Side-chain variants of a minibinder against dCTP deaminase

The target was dCTP deaminase from Thermococci.

Target sequence: MMLPDWKIRKEILIEPFSEESLQPAGYDLRVGGEAYVNGKILDVKDSGGVTIPPKTYALVLTLERIKLPDDVMGDMKLRSSLAREGLIGSFAWVDPGWDGNLTLALFNASNESVELKYGERFVQIAFIRLEGPAKNPYRGNYQGSKHLALSKRKR

Starting binder sequence: QEVDPRELFRNGSPEEIDRFLQELARRGEIERLAEFMAEFYELVKEANARGEADYERDQQIFASAMRAMHYMFYGREPSQQEMDRYLEQFRAMQ

Folding the sequences together gives this model.
């Protein structure tokens, strides 16, 4: 069952919390301080944003840390305006028990650069209550992450 | 042997395209996969502009690309709910 705004506020740790991000059935995650584009880790806060060149994938860190109870998962959707600019999001669920910032994969399929500003809302997360606590909630290697989680997958 | 993205998308069956994209993902060829996705996006825009789009076929190909990208980043197939989110993104591209 999807959590409404008042349960999100009460039950989901979101730091820093933005009132403007809270939606009736979700929360708009904001662009955080780190991104990975073309082999480089970028300081998004210092530069004010990240530019994703045409035909390029990027990893973008969320501004918020979120902590999910063991009976809640997260489901993410790229904002429609960014999708219309030609961004494609590749997002997995956020597992119950997750605690940390999120690293989100984006691909710019267009022929024009797409700019994301630091602190800009870019992904809405919905929180979904399970029928009960997950037997094996997330306790993996990225628990407590505050920085980009880079893929080590190679060709 | 370099495969031309536009020829693959124009001439390949959805099944052939899927096999090719999943193989790119298994080899970790993210730059090549990105190239194929960019050309797919352009071909869909061109077809839409001419009123000649095949939405069902284009959706199948988009789904294949997103399965490939998901596998590359997460090491597994997307769930139906995750795929539904990807398909919402495809509809927004229209």
């Amino acid at each position: 069952m999807m959590l409404p705004d008042w349960k999100i506020r009460k039950e989901i740790l979101i730091e820093p919390f933005s009132e403007e991000s809270l939606q009736p059935a979700g929360y708009d995650l904001r662009v955080g301080g780190e991104a990975y584009v073309n082999g480089k880790i970028l300081d998004v806060k210092d530069s004010g944003g990240v530019t994703i060149p045409p035909k390029t994938y990027a990893l973008v860190l969320t501004l918020e840390r979120i902590k999910l109870p063991d009976d809640v998962m997260g489901d993410m959707k790229l904002r429609s305006s960014l999708a219309r600019e030609g961004l494609i999001g590749s997002f997995a669920w956020v597992d119950p028990g997750w605690d940390g910032n999120l690293t989100l994969a984006l691909f710019n399929a267009s022929n024009e650069s797409v700019e994301l500003k630091y602190g800009e809302r870019f992904v809405q997360i919905a929180f979904i209550r399970l029928e009960g606590p997950a037997k094996n909630p997330y306790r993996g290697n990225y628990q407590g992450s505050k920085h980009l989680a880079l893929s080590k997958r190679k060709r | 042997q370099e495969v031309d993205p536009r020829e693959l998308f124009r001439n390949g069956s959805p099944e052939e395209i899927d096999r090719f994209l999943q193989e790119l993902a298994r080899r970790g060829e993210i730059e090549r996969l990105a190239e194929f996705m960019a050309e797919f996006y352009e071909l869909v825009k061109e077809a839409n502009a001419r009123g000649e789009a095949d939405y069902e076929r284009d959706q199948q190909i988009f789904a294949s690309a997103m399965r490939a990208m998901h596998y590359m980043f997460y090491g597994r197939e997307p769930s139906q709910q995750e795929m539904d989110r990807y398909l919402e993104q495809f509809r927004a591209m229209q």

Every structure and effect described here was predicted by computation rather than measured.

(1) M66L, in helix 4 of the binder, ranked worse than the starting design, which remained the incumbent. M66 had rested against target I88 and S90, on a strand, whereas the leucine variant could not be placed on the target with confidence. Leucine is similarly hydrophobic but shorter and branched, so it may lack the reach and flexibility that let methionine lie along this strand.

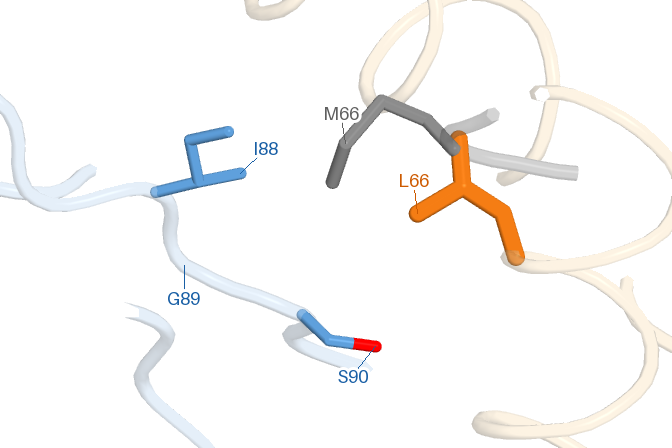
M66L beside target I88, G89 and S90, with the old side chain in gray, the new one in orange and target residues in blue. Here and below, any dashes link polar atoms that lie close in one sampled model; the text goes by what most predictions agree on, which may be fewer bonds.

(2) Q89K, in helix 5, was strongly disfavored by the calculation. The glutamine had lain against target G89 and hydrogen-bonded to its backbone, and with lysine no reliable binding mode emerged. A neutral amide can both donate and accept hydrogen bonds at an exposed backbone. Lysine can only donate, and its charge was probably costly to accommodate there.

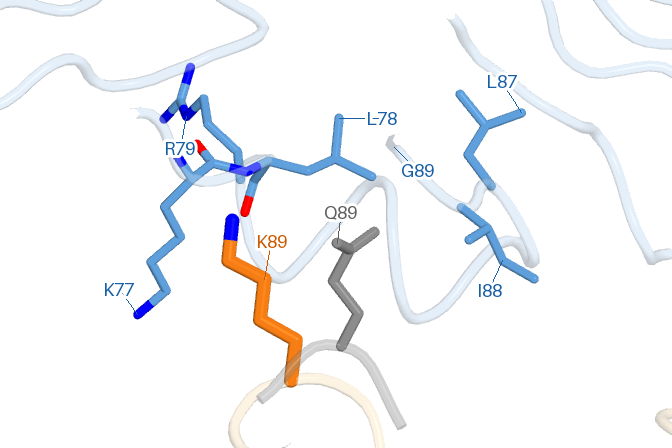
Q89K, overlaid on the earlier design's pose, with target K77, L78, R79 and G89.

(3) With Q81F, also in helix 5, computed binding went up, and this variant became the incumbent. Q81 had contacted only target W93, while F81 packed against both W93 and D75. Elsewhere, binder Y41 gained a contact with target I88. A phenyl ring offers tryptophan a broader nonpolar surface than a glutamine does, which plausibly accounts for the gain.

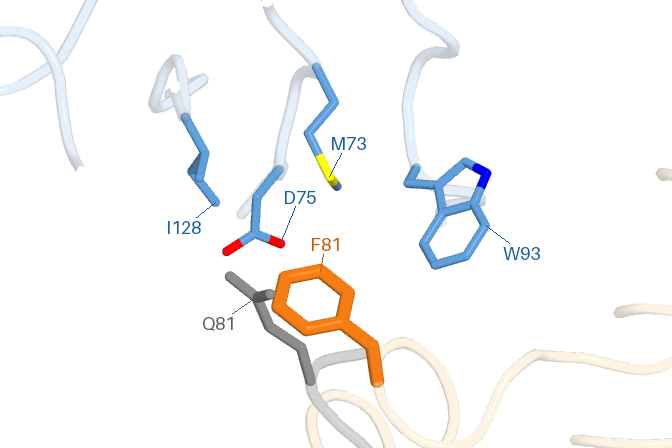
Q81F among target M73, D75, W93 and I128.

(4) F73I, in helix 4, lowered computed binding and was not kept. Isoleucine still touched target Y57, L59 and A105, as phenylalanine had. However, the main-chain hydrogen bond from this position to target K152 disappeared, along with the contact between binder Y41 and target I88. The smaller, beta-branched residue may have filled the site less well and shifted the end of the helix.

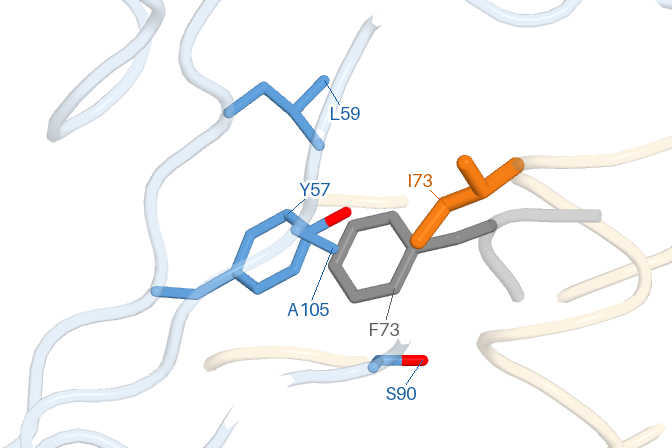
F73I with target Y57, L59, S90 and A105.

(5) The pair M37A and H70F, in helices 3 and 4, ranked worse than the incumbent. M37 had packed against target F107, which alanine scarcely reached, while F70 kept the contact that histidine had made with target A92. Lost hydrophobic cover on F107 is a reasonable explanation, but neither change was tested alone, so the cost could not be assigned.

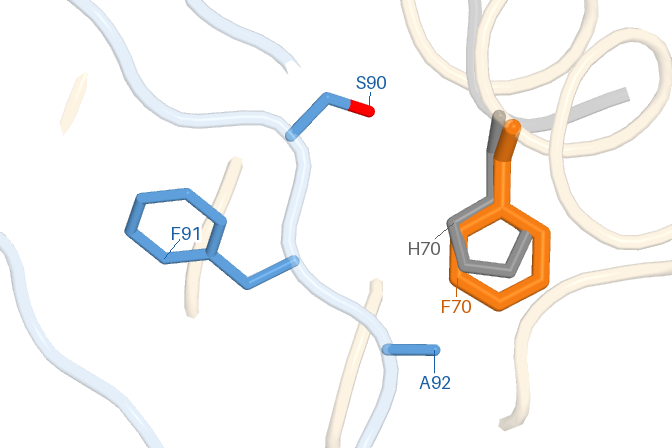
H70F next to target S90, F91 and A92.

(6) L33A, in helix 3, left computed binding essentially unchanged, and the incumbent stood. Neither leucine nor alanine made a persistent contact with the target, which may be why shortening the side chain mattered so little in this background. Binder M66 picked up a contact with target I88, without evident benefit.

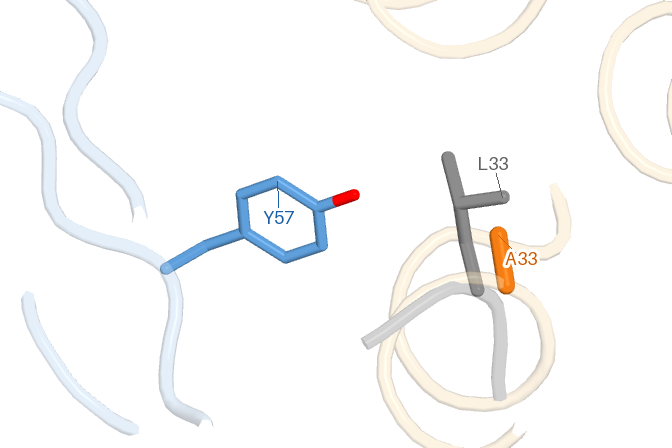
L33A and target Y57.

(7) Computed binding fell sharply when E82V and M93W were combined in helix 5. In the incumbent, E82 lay against target W93 and hydrogen-bonded to its backbone, and binder M93 touched target I88. The variant had no dependable predicted placement. A valine side chain cannot form a hydrogen bond, and tryptophan may have been too bulky beside I88, so either change or both could have been responsible.

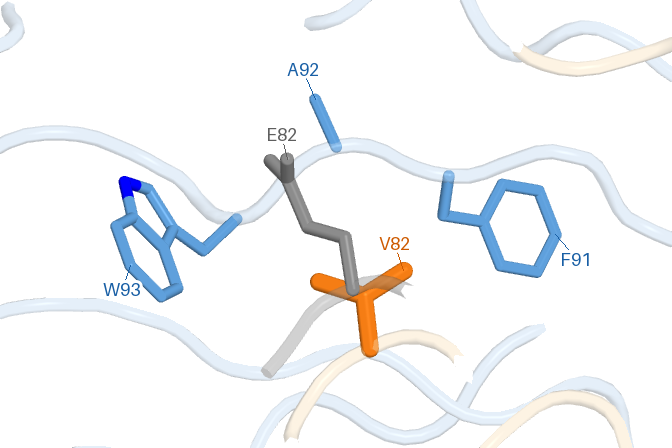
E82V beside target F91, A92 and W93.

(8) The calculation disfavored Q89Y, in helix 5, and glutamine was retained. Tyrosine preserved the hydrogen bond to the backbone of target G89 and added packing against target L78, I88 and G89. Binder E88 formed a salt bridge with target K77, and target I88 gained binder M66 as a partner while losing binder Y41. These mostly added contacts do not explain the decline, and they show that a busier interface need not rank better.

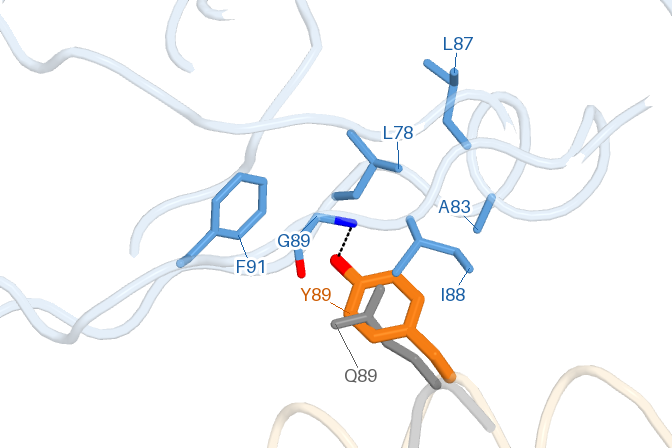
Q89Y with target L78, I88, G89 and F91.

(9) E82G, in helix 5, ranked far worse than the incumbent. Removing the side chain removed the means of packing against target W93 and bonding to its backbone, and the position of the binder became uncertain. Because this change came alone, it showed that the predicted complex depended on position 82. Glycine also tends to destabilize helices, which may have compounded the loss of contacts.

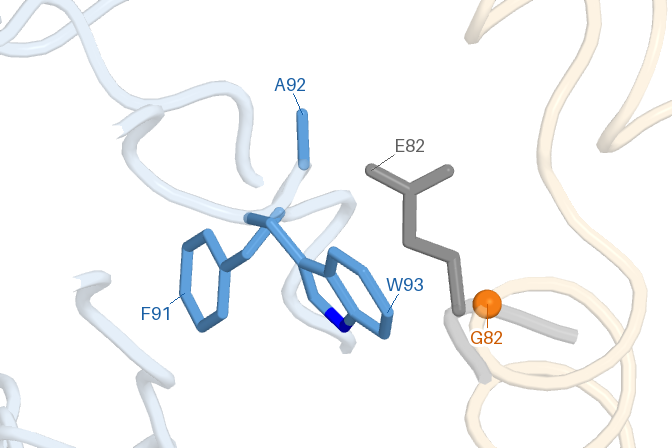
E82G near target F91, A92 and W93.

(10) A38G, in helix 3, was favored by the calculation and joined Q81F in the incumbent. Alanine had pressed against target K55, whereas glycine only grazed K55 and F107. Binder E42 gained a hydrogen bond to target N111, and binder M66 met target I88 as binder Y41 left it. Losing the methyl group may have let the helix settle into a better position, outweighing the usual cost of a helical glycine.

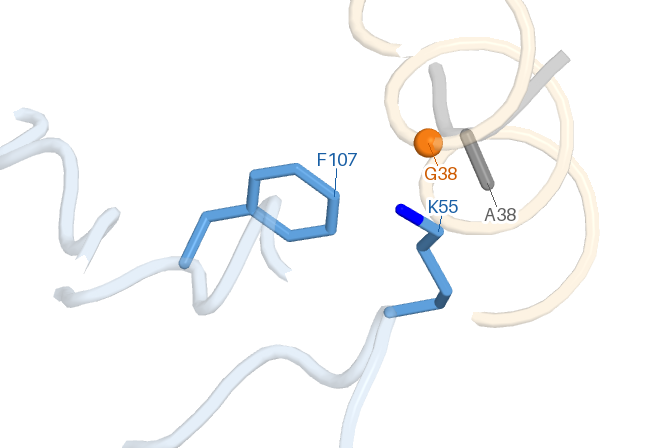
A38G with target K55 and F107.

(11) I30L, in helix 3, ranked about level with the incumbent and was not carried forward. Both isomers packed against target Y57, and no contacts changed elsewhere. This part of the tyrosine seemed to accept an aliphatic partner of that size regardless of where the side chain branched.

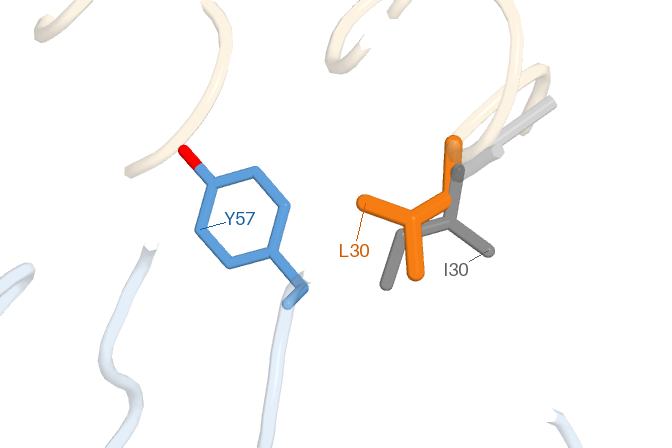
I30L next to target Y57.

(12) Together, R76Q in the loop before helix 5 and Y86L within that helix were expected to hurt binding severely. R76 had made only glancing contact with target A92 and W93, while Y86 had packed against target S90 and hydrogen-bonded to the backbone of F91. No trustworthy arrangement was obtained for the variant. Leucine has neither the ring nor the hydroxyl of tyrosine, making Y86L the likelier cause, although the two changes were not separated.

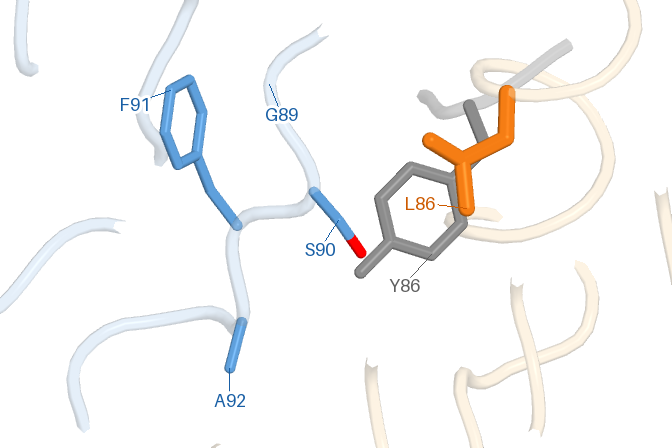
Y86L alongside target G89, S90, F91 and A92.

(13) Y41A, in helix 3, made no appreciable difference to computed binding, so tyrosine stayed. Y41 had contacted target A109 and S110, and alanine merely brushed A109. Binder A34 also lost its contact with target F107. Meanwhile, target R153 gained a hydrogen bond from the backbone of binder G28 and packing from binder M72. These gains may have offset the losses, or the tyrosine may have contributed little to begin with.

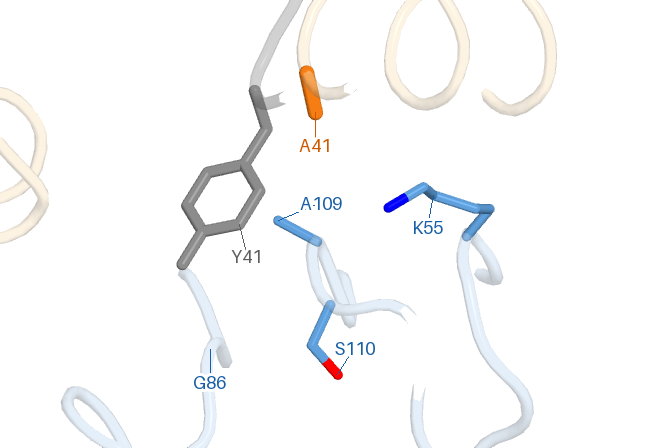
Y41A with target K55, G86, A109 and S110.

(14) The variant carrying F62Y in helix 4 and E82L in helix 5 ranked far below the incumbent. F62 had touched target I88, and E82 had lain against target A92 and W93 while bonding to the W93 backbone. The new complex was too uncertain for contacts to be assigned. The result matched the other replacements of E82, suggesting that nonpolar bulk cannot stand in for its hydrogen bond, though the added hydroxyl at position 62 may also have hurt.

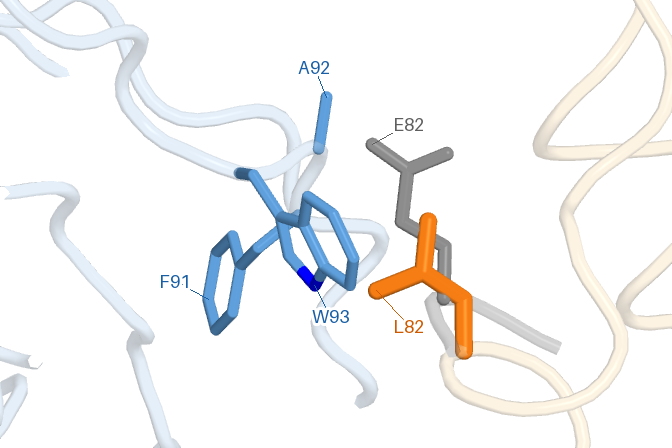
E82L beside target F91, A92 and W93.

(15) M37L, in helix 3, raised computed binding and was carried forward with A38G and Q81F. Leucine packed against target F107, as methionine had, so the contact differences lay elsewhere. Binder Y41 reached target I88, binder E42 met target K55, and binder Y71 hydrogen-bonded to the backbone of target K154, while binder M66 lost target I88 and S90. The less flexible leucine may have seated helix 3 more favorably while still covering F107.

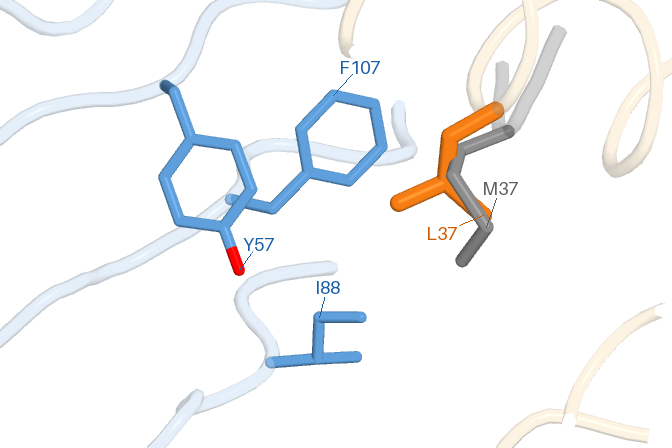
M37L among target Y57, I88 and F107.

(16) Computed binding went down with F73W, in helix 4, and the incumbent was retained. Tryptophan kept the contacts with target Y57, L59 and A105 and the main-chain bond to K152, and it also reached S151. Binder M66 regained target I88 and S90, and binder Y86 bonded to S90, but binder Y41 lost I88. The contacts give no clear reason for the drop. Since isoleucine also ranked worse here, the site may be closely matched to the size and shape of phenylalanine.

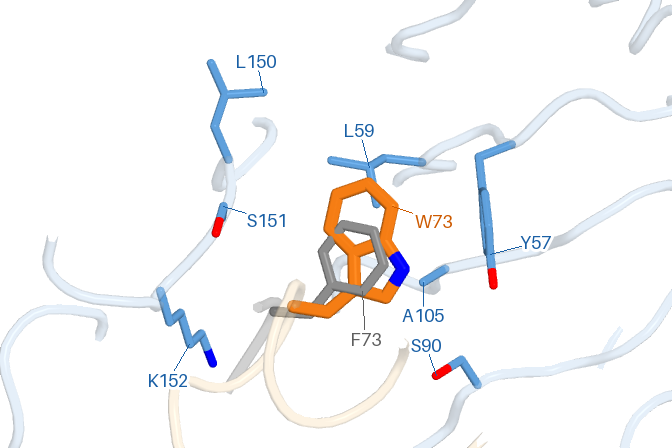
F73W with target Y57, L59, A105, S151 and K152.

(17) Y71W in helix 4, combined with G75E in the following loop, was disfavored. Y71 had packed against target R153 and bonded to the backbone of K154, whereas W71 held no lasting target contact. E75 packed against R153, where glycine had only skimmed target K152 to K154. Among other shifts, binder F73 lost its main-chain bond to K152 and binder M69 lost target Y57, although contacts formed at target I88 and S90. Either change could have disturbed the fit around the end of helix 4.

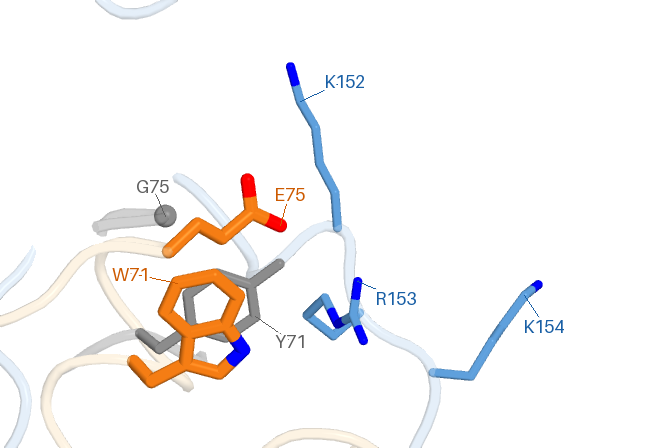
Y71W and G75E near target K152, R153 and K154.

(18) L37H in helix 3, together with Q59L in helix 4, ranked better and became the incumbent. Histidine kept the contact that leucine had made with target F107 and added both packing and a hydrogen bond to target Y57. Binder position 59 had no consistent target contact before or after. Binder L33 gained target Y57 and binder M66 regained target I88 and S90, while the hydrogen bonds from binder Y71, M72 and F73 to target K154, S151 and K152 were lost. A polar ring suits a site beside both a phenylalanine and a tyrosine, which points to H37, but an indirect effect of Q59L could not be excluded.

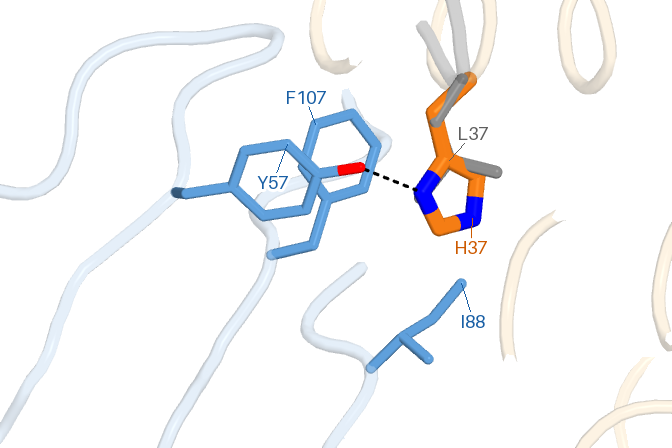
L37H with target Y57, I88 and F107.

The best design overall was variant 18, which ranked far better than the starting design. It carried M37H (by way of leucine), A38G, Q59L and Q81F.

Final binder sequence: QEVDPRELFRNGSPEEIDRFLQELARRGEIERLAEFHGEFYELVKEANARGEADYERDLQIFASAMRAMHYMFYGREPSQFEMDRYLEQFRAMQ

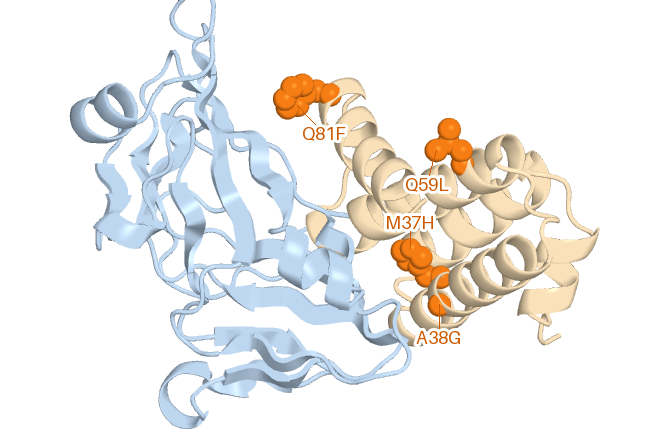
The whole final complex, with the target in pale blue, the binder in pale orange and side chains that differ from the start as orange spheres.

Overall, the predictions favored a binder that covered the exposed aromatic residues of the target and supplied hydrogen bonds to its backbone between G89 and W93. In binder helix 5, this meant phenylalanine at 81 against target M73, D75 and W93, glutamate at 82 for the W93 backbone, and glutamine at 89 for the G89 backbone. Tyrosine at 86, bonded to target S90 and F91, also appeared important, though it was replaced only as part of a pair. Binder R85 formed a salt bridge with target D75, and binder Y74 bonded to the backbone of target S90 and A105, but neither was varied.

On the target strands, the calculation preferred methionine at binder position 66 over I88 and S90, and phenylalanine at 73 against Y57, L59 and A105. In helix 3 it favored glycine at 38 and a residue at 37 large enough to cover target F107, either leucine or, in the company of Q59L, a histidine that also bonded to Y57. Binder positions 30, 33 and 41 tolerated the single changes tried. The predictions argued against replacing E82, placing lysine or tyrosine at 89, using leucine at 66, or exchanging F73 for the smaller isoleucine or the larger tryptophan, even where a bigger side chain added contacts.